Client: My target is pyridoxamine 5'-phosphate oxidase from Streptomyces, possibly just one domain of it. Its sequence is: MSQEDRFHELDRQECLRLLAKVPVGRVVYTRQALPAVLPVNFCLDTDDSVLLRTSSGSELVRAIDGVVVAFEADEFDVETRSGWSVVVTGRATVVTDAAECERLSQVGPTSWMPLRNAVFVRIESEMVTGRDLR

My starting design is a helical minibinder of 90 residues: MSFRSYVEALRAIADEALDDLIEMLKALEDEEDREEVKELIREFVKLLRELKELAEKPDTPENRRRVEEIQREMIEIYEEVYEIYEEYVN

The predicted pose of the binder on its target:
Amino acid sequence: MSQEDRFHELDRQECLRLLAKVPVGRVVYTRQALPAVLPVNFCLDTDDSVLLRTSSGSELVRAIDGVVVAFEADEFDVETRSGWSVVVTGRATVVTDAAECERLSQVGPTSWMPLRNAVFVRIESEMVTGRDLR
Amino acid sequence: MSFRSYVEALRAIADEALDDLIEMLKALEDEEDREEVKELIREFVKLLRELKELAEKPDTPENRRRVEEIQREMIEIYEEVYEIYEEYVN
């Protein structure tokens, strides 16, 4: 049995369902002409976009606002040697609409630390790809 | 989620909170308040250092409990500093 037979491509709906099961992923972006990877707490909004909470003055915000980025999340079970990975590719934007900011303050990603200057960043799910290993 | 990824994500978020704590310290004028906040920030930095070390340790219930304890202590420190700072802005 080839290694390829163990990997199966996932459709968009399955990818989004798997993303909803984990609270942490990684933003992949360009910082000073080099690739950067930052672990972040996230959730999905009702439109299936990825939502992050970070500081308004952060290097992350300056690097990704208005820019297409990748977001990756995965889960692997060592005992069953099975798992999945999902990549979302889309434009990241800082949420500035007051009604949206208020809504996200109540239902968005769980805050792991208080931040006075917190903002939300949305990554549109323009392209969603994923694989599982069985 | 891997233990290392979890701890590294928490540390990155806590680094943002540390920057915020330092900005709050800059706004304080009273010497006793500044000294108290400096002590709290030193404790916060020690907790960040411990998180970095824990990221290298095996995923055990004991290590996960310690990470949760550190997070609570960091939140308590942040809230203590904010209470002192709030007196200056109200």

Where does it sit?

Consultant: It lies across target strands carrying V24, R26, L38 to N41 and R53 to S55, and along the loop from T110 to N117. Every structure and outcome here is computed, and none is measured.

Client: What happens with the binder mutations A17G+Q71R?

Consultant: A17, in helix 1, rests against target M113, and Q71, in helix 3, hydrogen-bonds to the backbone of target W112. The design comes out behind in the prediction, with no reliable placement on the target. Glycine may loosen the helix, or arginine may miss that hydrogen bond.

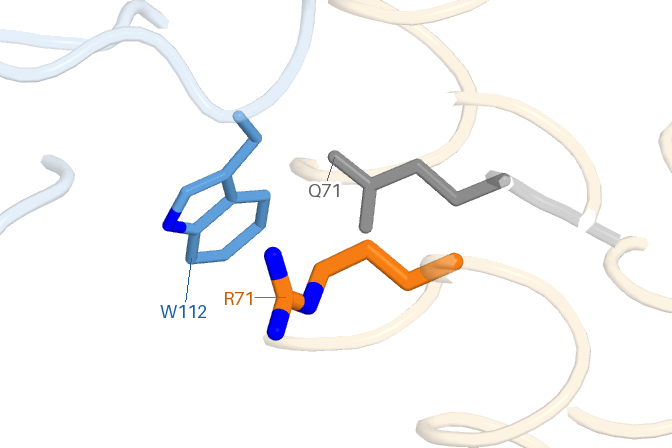
Q71R near target W112, with the old side chain gray, the new one orange and target residues blue. Each close-up shows one of several predicted models, with close polar atoms joined by dashes; the text counts only contacts that most of the models share.

Client: And Y6F+A17I?

Consultant: In helix 1, Y6 leans on target W112 and A17 on target M113. The modelled interface deteriorates sharply, leaving no trustworthy pose. The lost hydroxyl or isoleucine's bulk could be responsible.

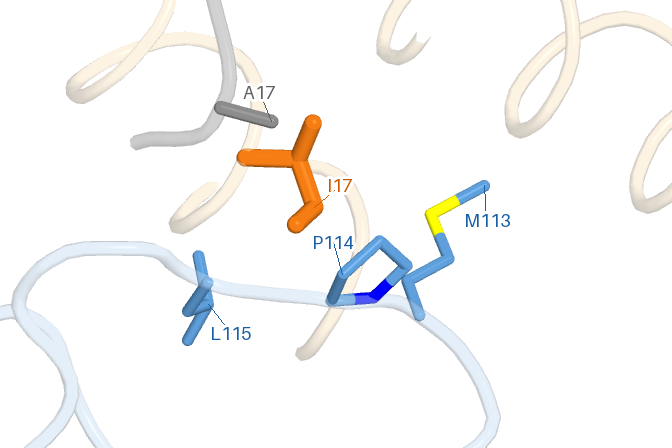
A17I beside target M113, P114 and L115.

Client: What about A14S?

Consultant: A14, in helix 1, only grazes target M113. The mutation is predicted to be harmless. Serine grazes it too, so this marginal spot seems to tolerate a small polar group.

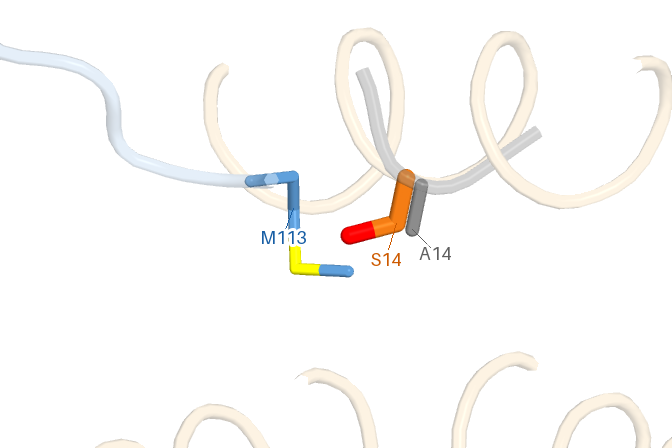
A14S beside target M113.

Client: How does F44Y fare?

Consultant: F44 reaches from helix 2 to target M113. The design is about level by the score. Tyrosine keeps the contact, presumably through the same ring. The starting design remains the running best.

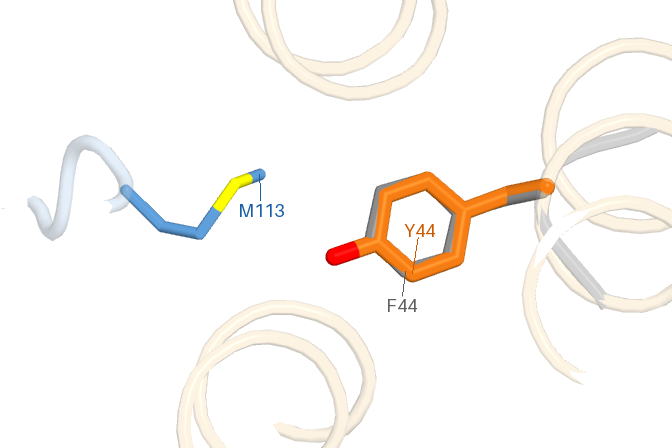
F44Y near target M113, with the old binder superimposed on the new pose.

Client: Suppose I make D20Y+M24E.

Consultant: Both helix 1 residues touch target R116, with D20 forming a salt bridge and a hydrogen bond to its backbone. The pair is predicted to be harmful, and the placement becomes uncertain. Tyrosine cannot form that salt bridge, though M24E may share the blame.

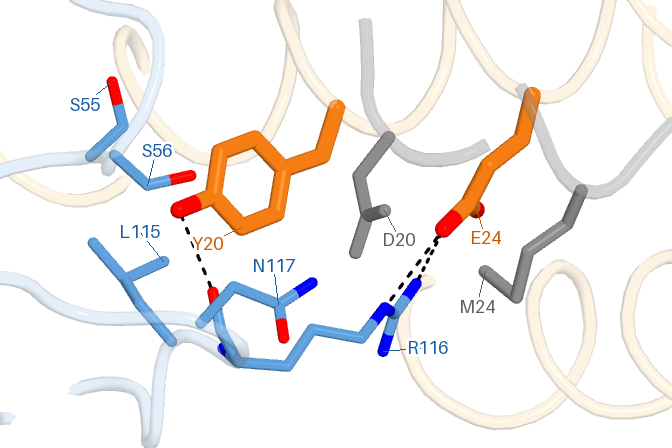
D20Y+M24E with target S55, S56, L115, R116 and N117.

Client: What of D20E+K52L?

Consultant: D20 pairs with target R116, while K52, in helix 2, has no lasting target contact. This design is inferior by the score and lacks a dependable pose. Glutamate keeps the charge, and the contacts offer no clear explanation.

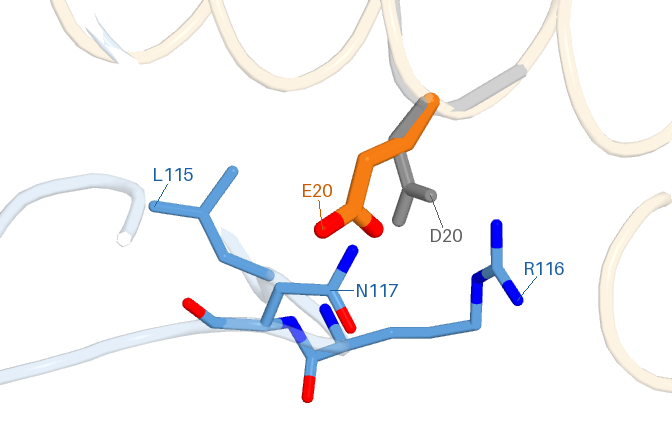
D20E near target L115, R116 and N117, with the variant superimposed on the earlier pose.

Client: And Y78F+E79Y, in helix 3?

Consultant: Y78 lies against target P114 and hydrogen-bonds to the R116 backbone, while E79 makes no consistent contact. The design comes out far behind in the prediction, with no settled pose. Losing Y78's hydrogen-bonding hydroxyl is a plausible cause, but E79Y also removes a charge.

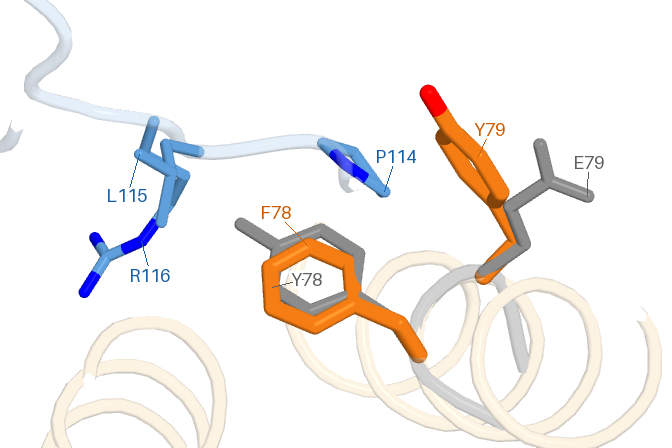
Y78F+E79Y near target P114, L115 and R116, with the variant superimposed on the earlier pose.

Client: What does A12P+I13F do?

Consultant: In helix 1, A12 brushes target L38, and I13 nestles against target W112 and M113. The modelled interface deteriorates, and no convincing pose emerges. Proline tends to break helices, and phenylalanine may crowd the loop.

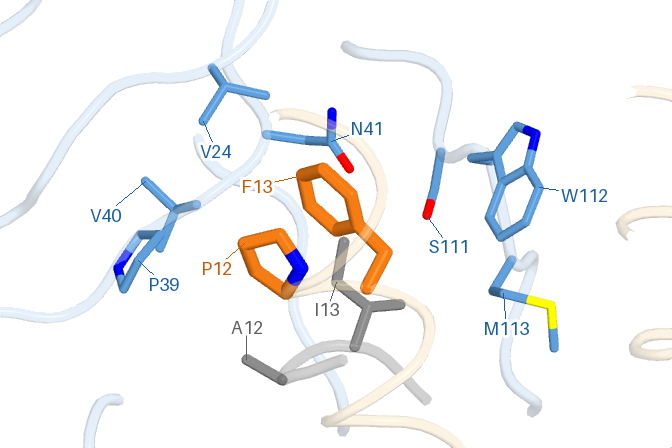
A12P+I13F with target V24, P39, V40, N41, S111, W112 and M113.

Client: How about A9K+E23T?

Consultant: A9 tucks against target P39 and W112, and binder E23, further along helix 1, skims target R116. The pair is predicted to be very harmful, with no reliable placement. A long, charged lysine probably fits poorly in alanine's space, though E23T's share is unknown.

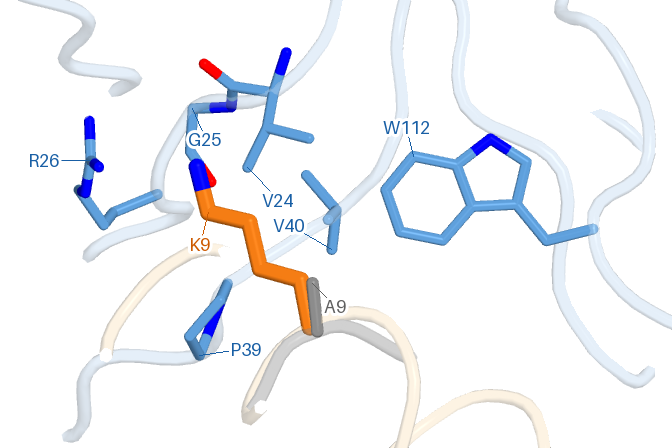
A9K near target V24, G25, R26, P39, V40 and W112, with the variant superimposed on the earlier pose.

Client: And I13E?

Consultant: I13 makes nonpolar contact with target W112 and M113. The modelled interface improves, and this becomes the running best. Glutamate still touches both, but also hydrogen-bonds to their backbone and to target N41, meets S111 and forms a salt bridge with R53. This apparently greasy spot has polar partners that isoleucine cannot satisfy, which likely explains the gain. Elsewhere, binder E8 pairs with target R26, while D20 loses its hydrogen bond to the R116 backbone.

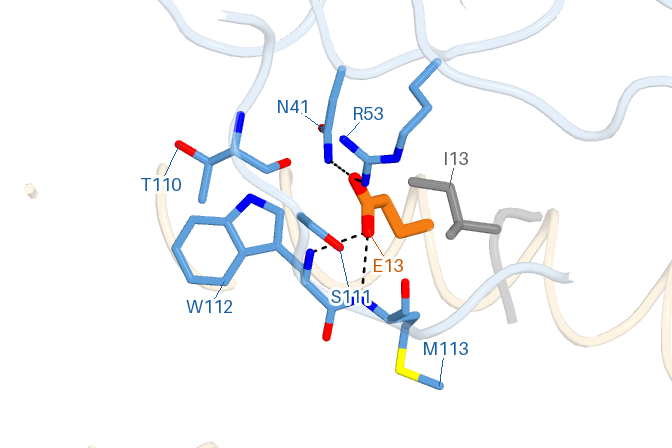
I13E among target N41, R53, T110, S111, W112 and M113.

Client: What does A17T do on that background?

Consultant: A17 now makes only glancing contact with target M113. The design comes out even in the prediction and is not kept. Threonine meets M113 and hydrogen-bonds to the P114 backbone, but binder E16 loses its hold on target S55 and L115, so gains and losses may cancel.

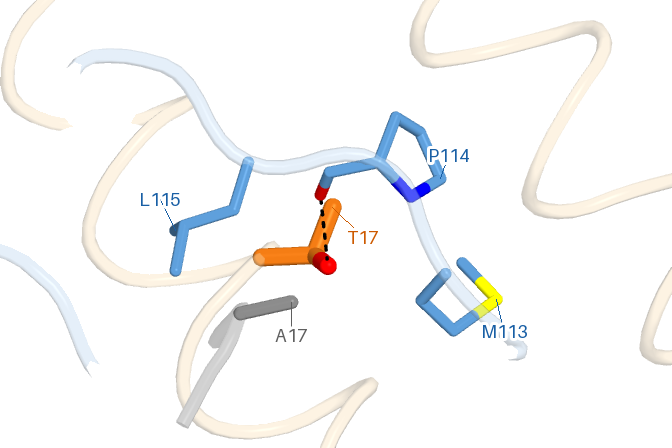
A17T beside target M113, P114 and L115.

Client: And Q71V+M74W?

Consultant: In helix 3, Q71 hydrogen-bonds to the target's W112 backbone, and M74 touches its M113. The result is far inferior by the score, without a credible pose. Valine's side chain cannot make that bond, and tryptophan may be too large beside M113.

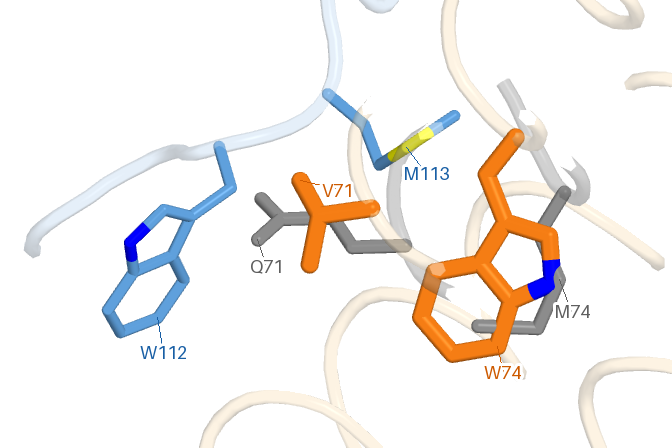
Q71V+M74W near target W112 and M113.

Client: What about M24L+I75F?

Consultant: Binder M24 touches target R116, and I75, in helix 3, covers target M113 and P114. This design comes out behind in the prediction. Phenylalanine keeps those partners, but leucine has no stable contact. R116 trades its salt bridge with binder D20 for bridges with E79 and E86, and binder Y78 leaves P114. The loop may be seated less well, through either mutation.

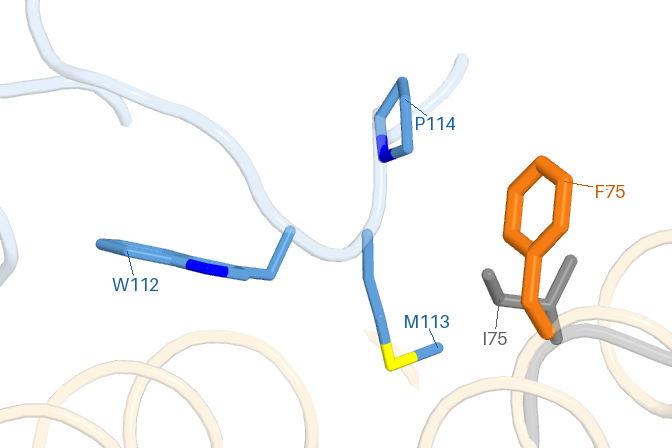
I75F beside target W112, M113 and P114.

Client: What does D20E do by itself?

Consultant: D20 lies against target R116 in a salt bridge. The mutation is predicted to be harmless, with no gain to carry forward. The longer glutamate hydrogen-bonds to target S55 and touches L115, but R116 loses this partner along with binder M24 and Y85. That looks like an even trade.

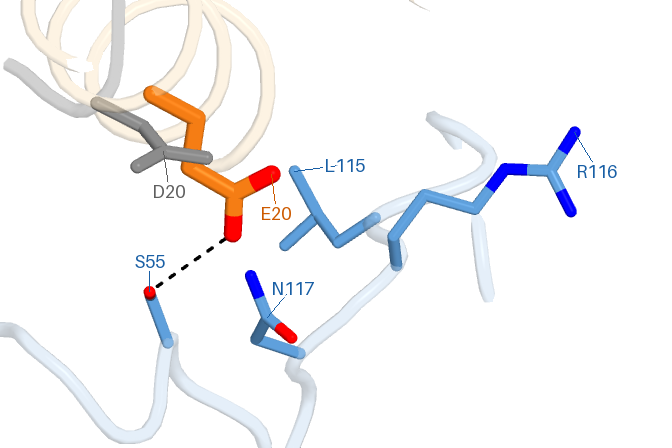
D20E with target S55, L115, R116 and N117.

Client: And D20E+Y82D?

Consultant: D20 has that same salt bridge, and Y82, in helix 3, leans on target R116. The design is superior by the score, so both mutations enter the running best. E20 hydrogen-bonds to target S55 and the backbone of R116 and N117, while binder D82 and E86 form salt bridges with R116. Helix 3 seems to take over the charge pairing as E20 holds the backbone. Since D20E alone changes little, Y82D appears to matter, by itself or through the combination.

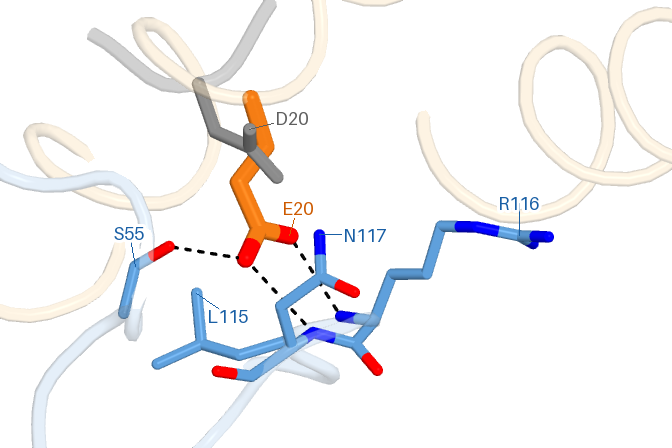
D20E with target S55, L115, R116 and N117.

Client: How does S5L+A9T fare?

Consultant: Early in helix 1, S5 now touches target P23, while A9 touches target W112 and hydrogen-bonds through its backbone to N41. The pair is predicted to be helpful and joins the running best. L5 meets target V24, and T9 fits among V24, P39, V40 and W112. Fuller coverage of this nonpolar patch probably outweighs binder E13 losing its salt bridge with R53, though neither mutation can claim the credit alone.

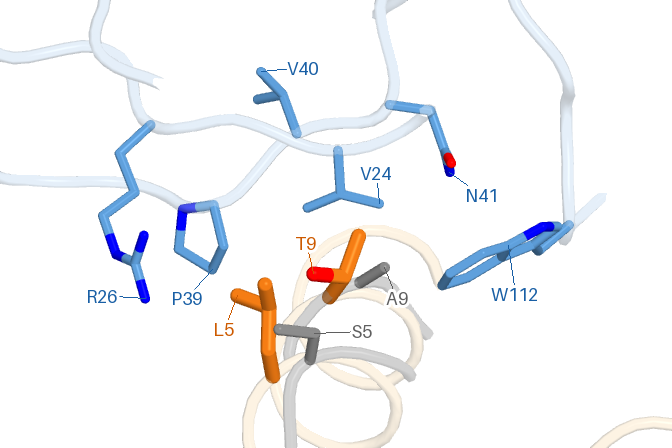
S5L+A9T near target V24, R26, P39, V40, N41 and W112, with the old binder superimposed on the new pose.

Client: What about Y6L+T9I?

Consultant: Y6 lies on target W112, and T9 sits in the patch beside it. The modelled interface deteriorates badly. Both new residues keep the old partners, while binder L10 leaves W112 and Y78 leaves L115. Those shifts hardly explain so large a drop; perhaps leucine replaces the ring poorly, or isoleucine is too big.

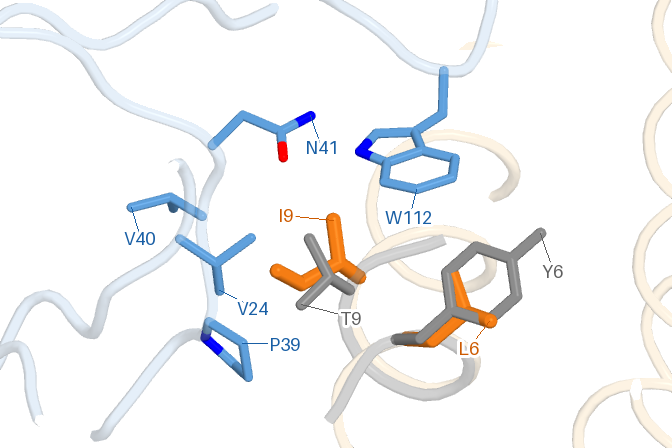
Y6L+T9I with target V24, P39, V40, N41 and W112.

Client: And E20L?

Consultant: E20 touches target L115 and R116 and hydrogen-bonds to S55 and the backbone of R116 and N117. The design comes out far behind in the prediction. Leucine touches S55 and L115 but makes none of those bonds, which suggests this position needs polar atoms.

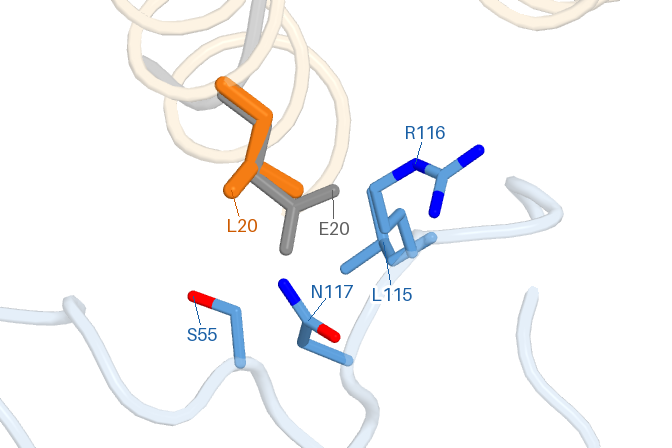
E20L with target S55, L115, R116 and N117.

Client: Which design is best overall?

Consultant: The one carrying S5L+A9T+I13E+D20E+Y82D, which is far superior to the start by the score and has a confidently predicted interface. Its sequence is: MSFRLYVETLRAEADEALDELIEMLKALEDEEDREEVKELIREFVKLLRELKELAEKPDTPENRRRVEEIQREMIEIYEEVDEIYEEYVN

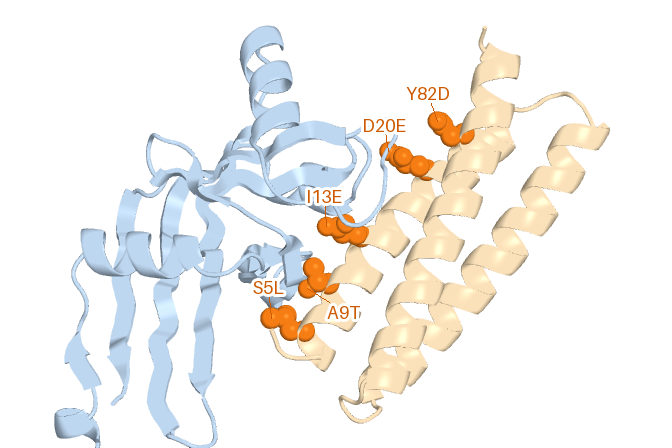
The final complex, with the target pale blue, the binder pale orange and side chains that differ from the start as orange spheres.

Client: So what does this target want from a binder?

Consultant: The predictions favor a grip on the target's W112 to N117 loop that combines nonpolar cover with hydrogen bonds to its backbone. Glutamate at binder position 13 serves the W112 and M113 backbone and nearby N41. Glutamate at 20 serves S55 and the R116 and N117 backbone, ideally alongside binder D82 and E86 to pair with R116's charge. Binder Q71 and Y78 add further backbone bonds.

Around these, the favored design has binder Y6 and L10 on target W112, and F44, M74 and I75 around M113. Leucine at 5 together with threonine at 9 covers the target's V24, P39 and V40 patch. S14, T17 and Y44 are each tolerated without predicted gain.

The clearest thing to avoid is leucine in place of binder E20. With less certainty, because the evidence comes from paired mutations, the predictions also disfavor replacing Y6, Q71 or Y78, putting proline or glycine in helix 1, and adding bulk at binder positions 9, 13, 74 or 75.